Q: How can a small protein grip a surface where a beta strand and greasy side chains lie among charged groups that are comfortable in water? That is the problem posed by this site on the bacterial tRNA threonylcarbamoyladenosine biosynthesis protein TsaE.

The target sequence is: MPLTLALSPREEQQEFISTSPEETCHLAAQLAAALQPGDCLLLIGELGVGKTTFVQGLAQGLGVTERVRSPTFVLMHEYHGRVPLYHFDAYRIHKVDELREIGFEDIVRSQGITVIEWGEKTEELLPQGCWRIYIELLPEQRRRIRIERPQAPRT

The starting minibinder, 87 residues long, is: MTRTTYDVEVRPAEGFPDRPLVKLTKRRTSEDFSSRVTGIPLLTPVQTPDGPRLEPPDDPDLDEEERRMKRAIQEAWRRYLRERRRR

A model of the two together, with the target as the first chain:
Amino acid sequence: MPLTLALSPREEQQEFISTSPEETCHLAAQLAAALQPGDCLLLIGELGVGKTTFVQGLAQGLGVTERVRSPTFVLMHEYHGRVPLYHFDAYRIHKVDELREIGFEDIVRSQGITVIEWGEKTEELLPQGCWRIYIELLPEQRRRIRIERPQAPRT
Amino acid sequence: MTRTTYDVEVRPAEGFPDRPLVKLTKRRTSEDFSSRVTGIPLLTPVQTPDGPRLEPPDDPDLDEEERRMKRAIQEAWRRYLRERRRR
């Protein structure tokens, strides 16, 4: 049975079990359709759990034609779909100031979509109300994926 | 035929004159297709006899594309240092 994102405005989160990289990509592509310019997403999970696969799905859903990858020594990539997609990988960041020097705060407040692997290290620089995507390894090479909607206070 | 090029820019960062900003742009083009991906590499300072420079990590597991990017960064850095010495 294919994974289906059904997260309504009233629903704070939804959880999925993915059995393949293809299912993870498909789920992420569905999420991309619900994103708005300026949205920020934190990808949270251990090394090798499938965070970059999720980004590939987001990029596909945004119409990005370039192959998404996370090369060992690149901190940020900018891809071009229906809006810019900024893909950060904060795994190797030692100090938050390294992000300030490259204009990270401006990027996350832009009209693009920002996705941040290892984003918990960047918390103090983030705008309020980011999506949170938790990916956990399960037995038999499955993944638990929990998608948490941002909290947007009215008033 | 698809052609891939890497363009690297090294500039002094405003407010941080001893920490230059490095920006890498990958371009892929063919008769019917073009794309551009811009990236900011994470670099390590290394002391050399000619002064400090910023280097990509020394990682034996880099693939061919990553090695091309590393070489492009190293070439741009050498040019940057030559320009500084002439001033």

A: A binder has to repay the cost of displacing that water through hydrogen bonds, paired charges and close packing. All structures and binding effects here are computed estimates that only experiments could confirm. Each mutant is made from, and compared with, the best design so far, called the reference.

Q: Binder L42, in strand 3, makes a backbone hydrogen bond with target F73 and rests against R92. Binder E65, in helix 1, forms a salt bridge with target R69. True or false: L42→W with E65→Q strengthens binding.

A: False; predicted binding gets weaker. The mutant cannot be placed reliably, so its contacts are unknown. The bulky tryptophan, the lost charge or both could be responsible.

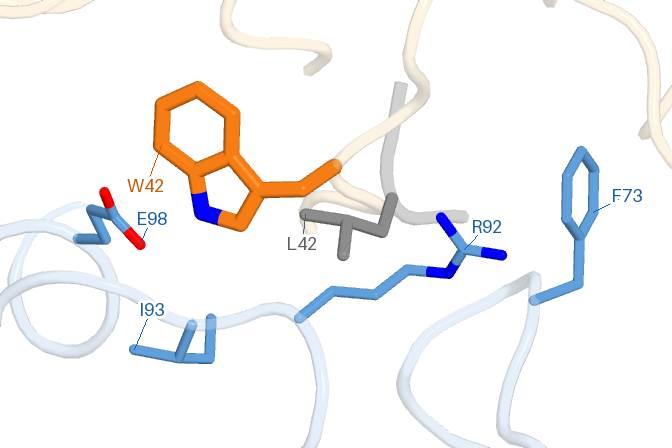
L42→W is shown with the old side chain in gray, the new one in orange, and target F73, R92, I93 and E98 in blue. Dashes in these pictures mark polar contacts in a single prediction; the text goes by what most predictions agree on, which may be fewer bonds.

Q: Binder G39, in strand 3, only grazes target V74, M76 and H77. How would you categorise G39→Y: affinity-enhancing, reducing or neutral?

A: Strongly enhancing in the prediction, and this becomes the reference. The tyrosine lies against target V74 and H77. Binder R36 gains contact with target H80, although binder V37 loses target H77 and binder E66 loses a hydrogen bond to target T72. The ring probably covers surface that glycine leaves open, and tyrosine also suits a strand better.

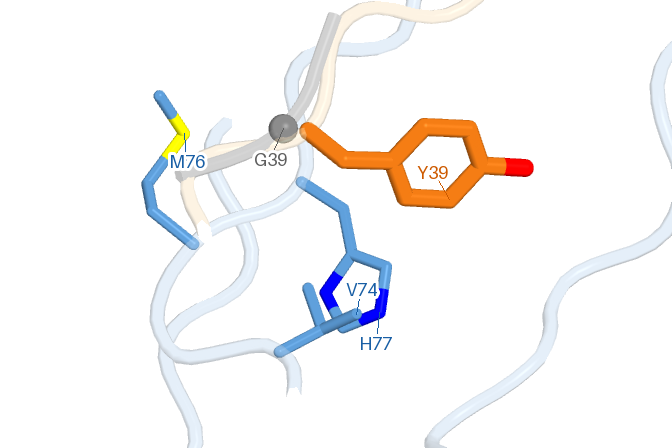
G39→Y is shown beside target V74, M76 and H77.

Q: Binder L21, in strand 2, touches target I102, while binder loop residue P56 just brushes target F73. Is L21→V with P56→M expected to enhance or reduce affinity?

A: It is expected to enhance it, and both swaps join the reference. Valine keeps the contact with target I102, and methionine settles against target F73. A flexible side chain reaching that ring is a plausible gain, but neither swap is tested alone.

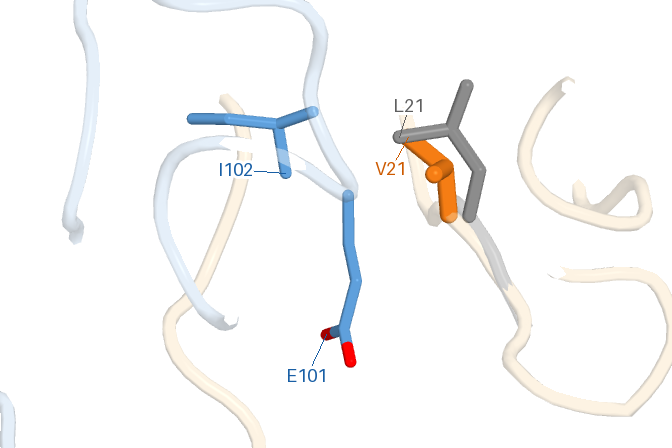
L21→V is shown near target E101 and I102.

Q: Binder Y39 covers target V74 and H77, and binder loop residue P57 sits against target F73 and R92. Does Y39→A with P57→S compromise binding?

A: No, predicted binding roughly matches the reference, which stays. Alanine hardly reaches the target. Serine hydrogen bonds to target T72 and the backbone of T72 and F73 while still touching R92, and binder E66 gains contact with target R69. These gains may offset the missing ring, though the two effects cannot be separated.

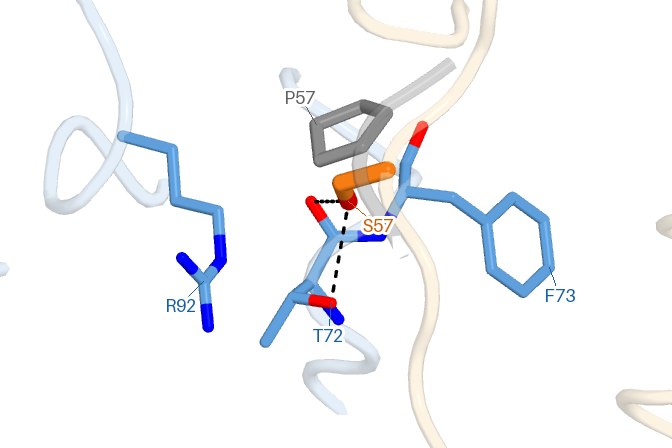
P57→S is shown with target T72, F73 and R92.

Q: Binder E65 pairs with target R69 from the helix. True or false: E65→K strengthens binding.

A: False; computed binding is far weaker, and no dependable bound arrangement emerges. The likely cause is that lysine puts a positive charge where a negative one complements the target's arginine.

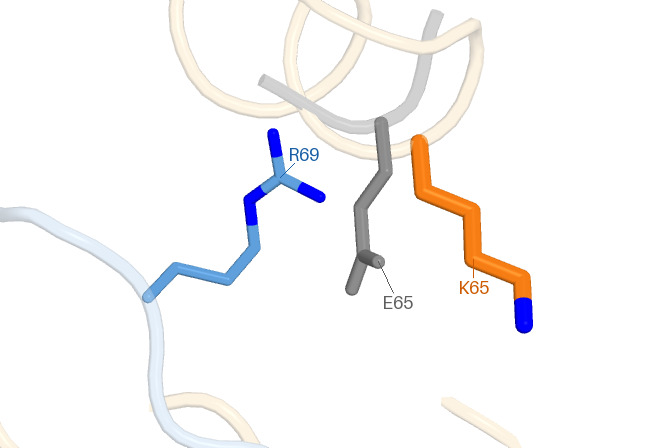
E65→K is shown beside target R69.

Q: Binder D63, in the loop before the helix, also forms a salt bridge with target R69. Which category fits D63→Q?

A: Affinity-reducing, by a large predicted margin. Glutamine still touches target R69 but cannot pair with its charge, and binder E65 loses its salt bridge too. The two acids may hold that arginine in place together.

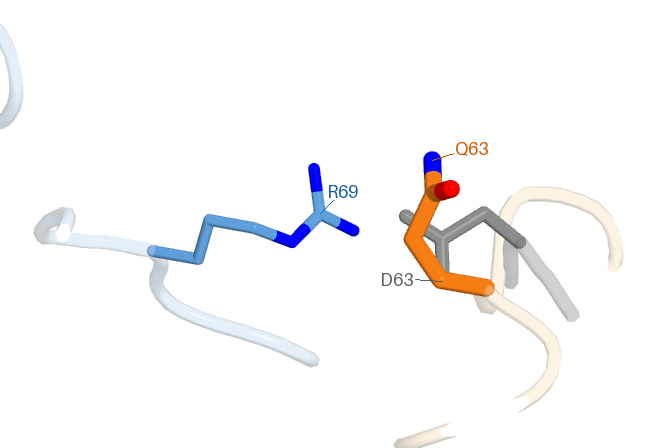
D63→Q is shown next to target R69.

Q: Binder loop residue A13 touches target E101. Binder I40, in strand 3, bonds to the backbone of target L75 and M76 and nestles against M76 and I102. Should A13→R with I40→W raise or lower affinity?

A: It is expected to lower it. Arginine adds a salt bridge to target E101, tryptophan keeps the isoleucine's partners, and binder P57 and L62 gain contact with target T72 and P71, respectively. However, binder F16 and R19 lose packing against target E101, and binder V21 leaves target I102. Either larger side chain might be displacing its neighbours.

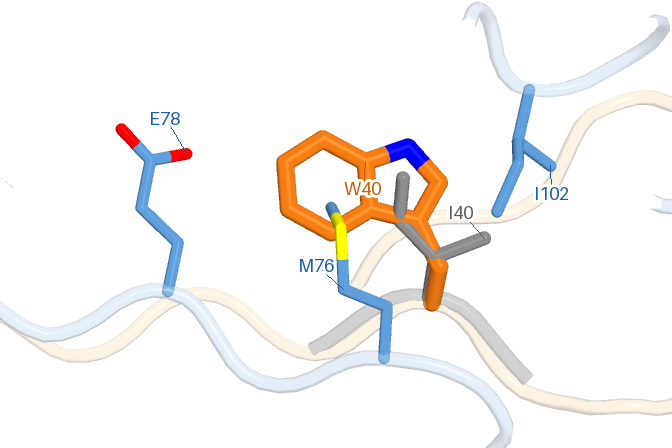
I40→W is shown with target M76, E78 and I102.

Q: Binder loop residue L62 leans on target F73. Does L62→Y compromise binding?

A: No, the prediction is about level, so the reference keeps leucine. Tyrosine touches target P71 and F73 and hydrogen bonds to T72 and the F73 backbone. These extra contacts bring no clear benefit, perhaps because the new bonds merely replace bonds to water.

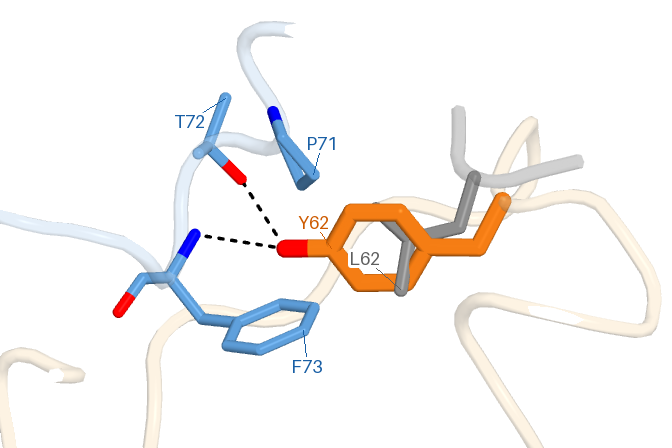
L62→Y is shown beside target P71, T72 and F73.

Q: Binder loop residue R19 lies against target E101 and forms a salt bridge with it. True or false: R19→Y strengthens binding.

A: False; modelled binding weakens. Tyrosine still touches target E101, but the salt bridge is gone, suggesting that contact alone does not replace the attraction between charges.

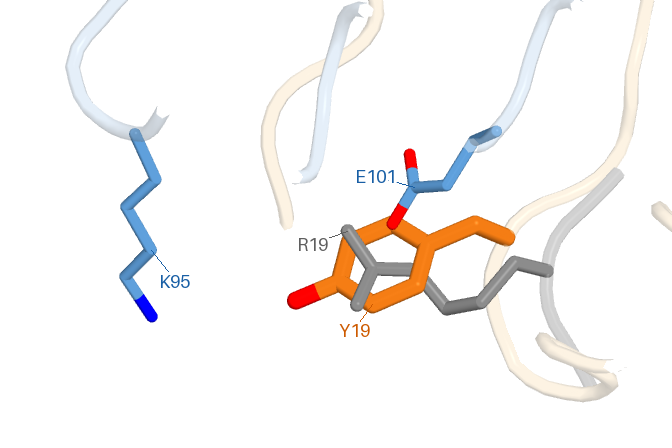
R19→Y is shown near target K95 and E101.

Q: Binder I40 pairs with the target strand and touches target M76 and I102, while binder L62 meets target F73. How would you classify I40→N with L62→K?

A: As strongly affinity-reducing in the model. Asparagine retains target M76 but loses I102 and the backbone bond to L75. Lysine leaves target F73 and only skims S70 and T72. Binder V21 and L42 also lose hydrophobic contacts, though binder R19 gains a salt bridge to target E98. Polar side chains probably suit these greasy surfaces poorly, but each swap's share is unknown.

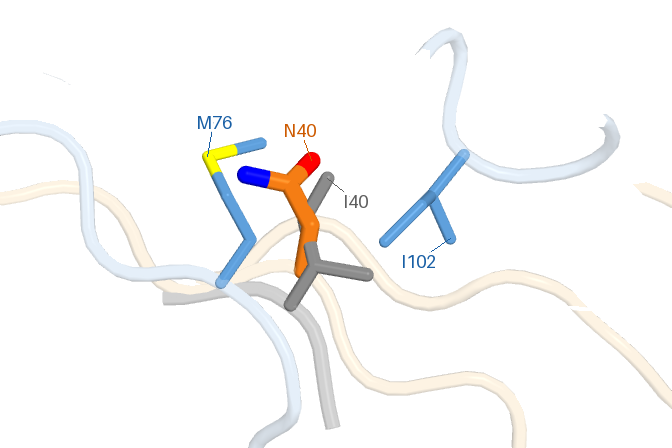
I40→N is shown with target M76 and I102.

Q: In the current reference, binder L42 touches target L75, R92, I93 and E98, besides its backbone bond to F73. Is L42→D expected to be enhancing or reducing?

A: It is expected to be sharply reducing. Aspartate keeps the backbone bond and makes a salt bridge with target R92, but the leucine's packing disappears, and binder V21 loses target I102. The new charge pair apparently cannot pay for that loss.

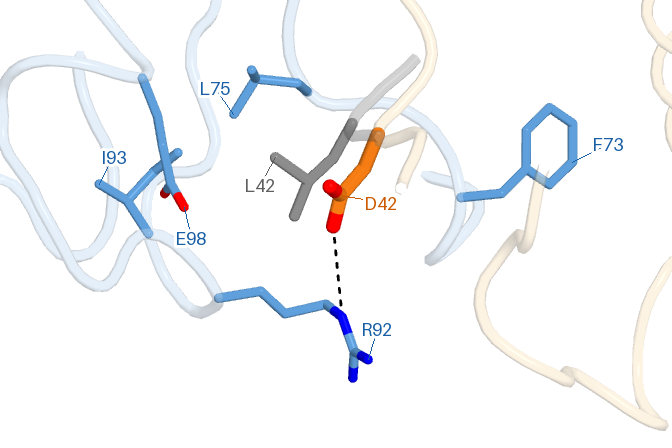
L42→D is shown among target F73, L75, R92, I93 and E98.

Q: Return to binder E65 and its salt bridge with target R69. Does E65→A compromise binding?

A: Yes, severely, according to the prediction. Alanine makes no lasting target contact, and losses elsewhere include the salt bridge from binder K26 to target E66. Since removing the acid is so costly, repulsion need not be the whole explanation for the lysine mutant.

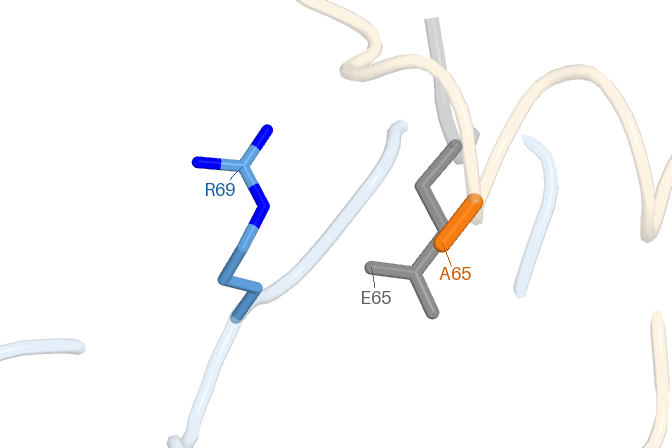
E65→A is shown near target R69.

Q: Binder T38, in strand 3, shares a backbone hydrogen bond with target E78. True or false: T38→E strengthens binding.

A: False; predicted binding is much weaker, with no trustworthy placement on the target. Repulsion from target E78 is possible, as is the loss of threonine's preference for a strand conformation.

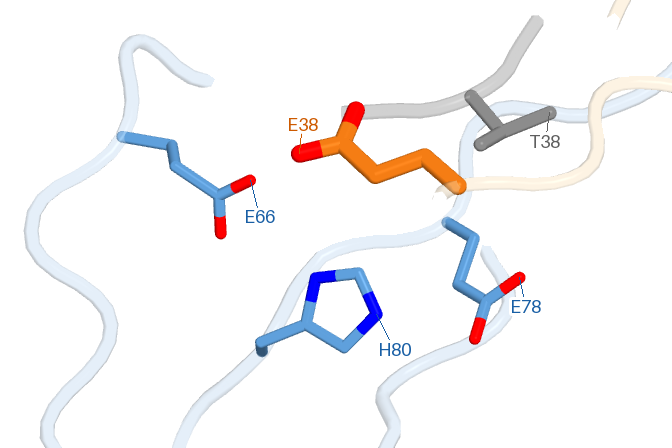
T38→E is shown with target E66, E78 and H80.

Q: Binder R28, in strand 2, forms a salt bridge with target E66. Is R28→G best classed as enhancing, reducing or neutral?

A: Reducing, as computed. Glycine has no stable contact with the target, and binder L42 slips away from target L75. The lost charge pair probably matters, and glycine may also loosen the strand.

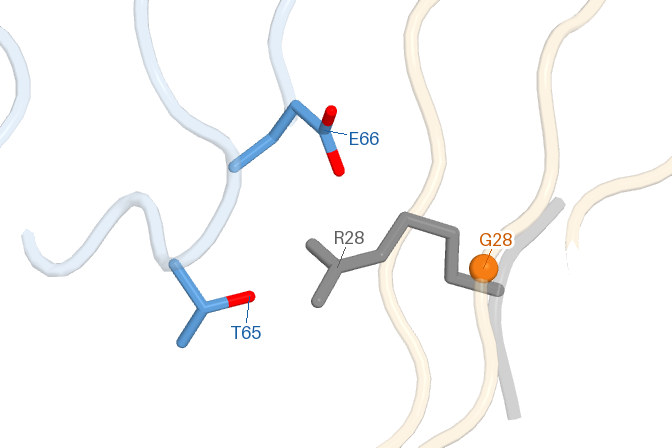
R28→G is shown beside target T65 and E66.

Q: Take binder T38 again, with its backbone bond to target E78. What is expected of T38→Y?

A: A large drop in affinity is expected, and the bound geometry is again uncertain. Tyrosine is uncharged, so repulsion cannot explain both mutants here. A shared explanation might be that strand pairing benefits from the small, branched threonine.

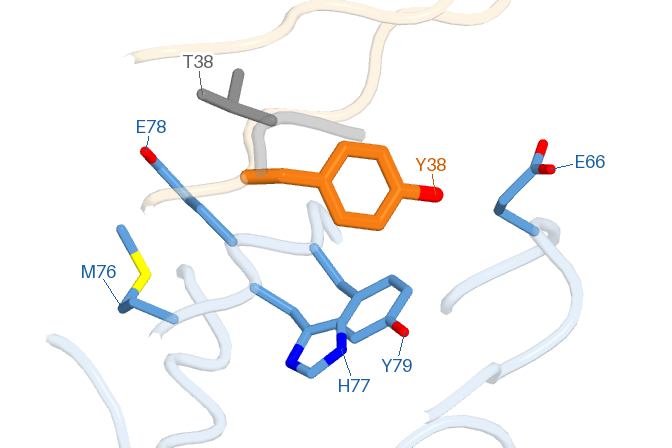
T38→Y is laid onto the earlier design's pose, with target E66, M76, H77, E78 and Y79.

Q: In strand 3, binder V37 touches target E66 and Y79, and binder Y39 touches target V74 and H77. Does V37→N with Y39→Q compromise binding?

A: Yes, predicted binding suffers greatly, and there is no reliable complex to inspect. Both swaps exchange packing surface for polar amides, which may undermine the strand's fit, but neither can be singled out.

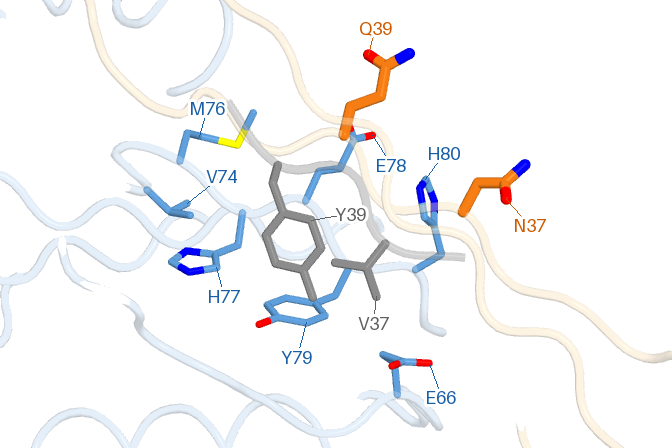
V37→N and Y39→Q are laid onto the earlier design's pose, near target E66, V74, H77 and Y79.

Q: Binder P41, in strand 3, makes only glancing contact with target F73, V74 and L75. True or false: P41→A strengthens binding.

A: True, predicted binding improves, and this mutant becomes the reference. Alanine rests against target F73, while binder R11, E14 and G15 gain backbone-mediated hydrogen bonds with target E101. Binder R19 gives up target E101, and binder L42 loses its backbone bond to target F73. Removing proline's constraint may let the interface resettle.

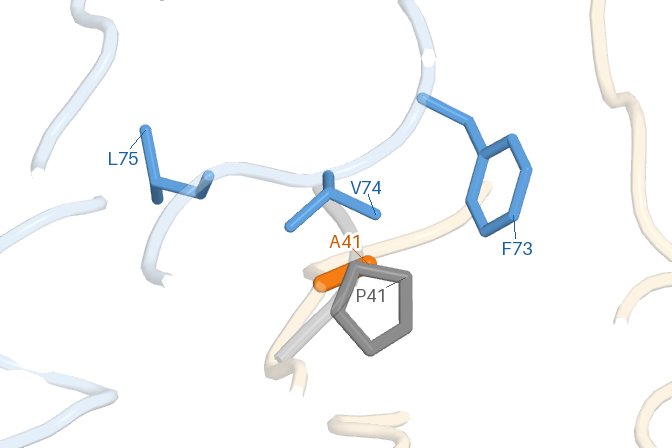
P41→A is shown with target F73, V74 and L75.

Q: Which design comes out best overall?

A: The one carrying L21→V, G39→Y, P41→A and P56→M. It is predicted to bind far better than the start, and its interface is modelled with confidence.

Its sequence is: MTRTTYDVEVRPAEGFPDRPVVKLTKRRTSEDFSSRVTYIALLTPVQTPDGPRLEMPDDPDLDEEERRMKRAIQEAWRRYLRERRRR

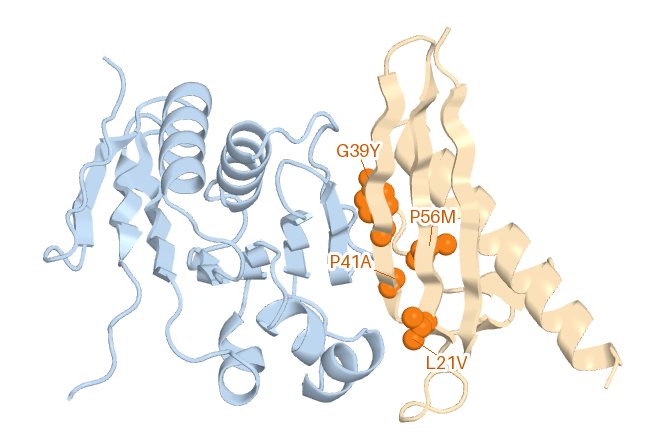
The final complex is shown with the target in pale blue, the binder in pale orange and the side chains that differ from the start as orange spheres.

Q: What does this target want from a binder?

A: The predictions favor a binder strand that pairs with the backbone of target L75, M76 and E78. Along it, they favor compact T38, hydrophobic V37 and I40, an aromatic ring at 39 over target V74 and H77, alanine over proline at 41, and leucine at 42. Binder A41, M56 and P57 supply nonpolar surface around target F73. The evidence for binder positions 37, 40, 56 and 57 is less direct, because they change only in paired swaps.

Around that core, the predictions favor complementary charges: acidic binder D63 and E65 for target R69, basic binder R28 for target E66, and binder R19 near target E98 and E101. They argue against removing or reversing those charges, putting glutamate or tyrosine at binder position 38, or trading hydrophobic packing for polar groups, even when the trade creates a new salt bridge.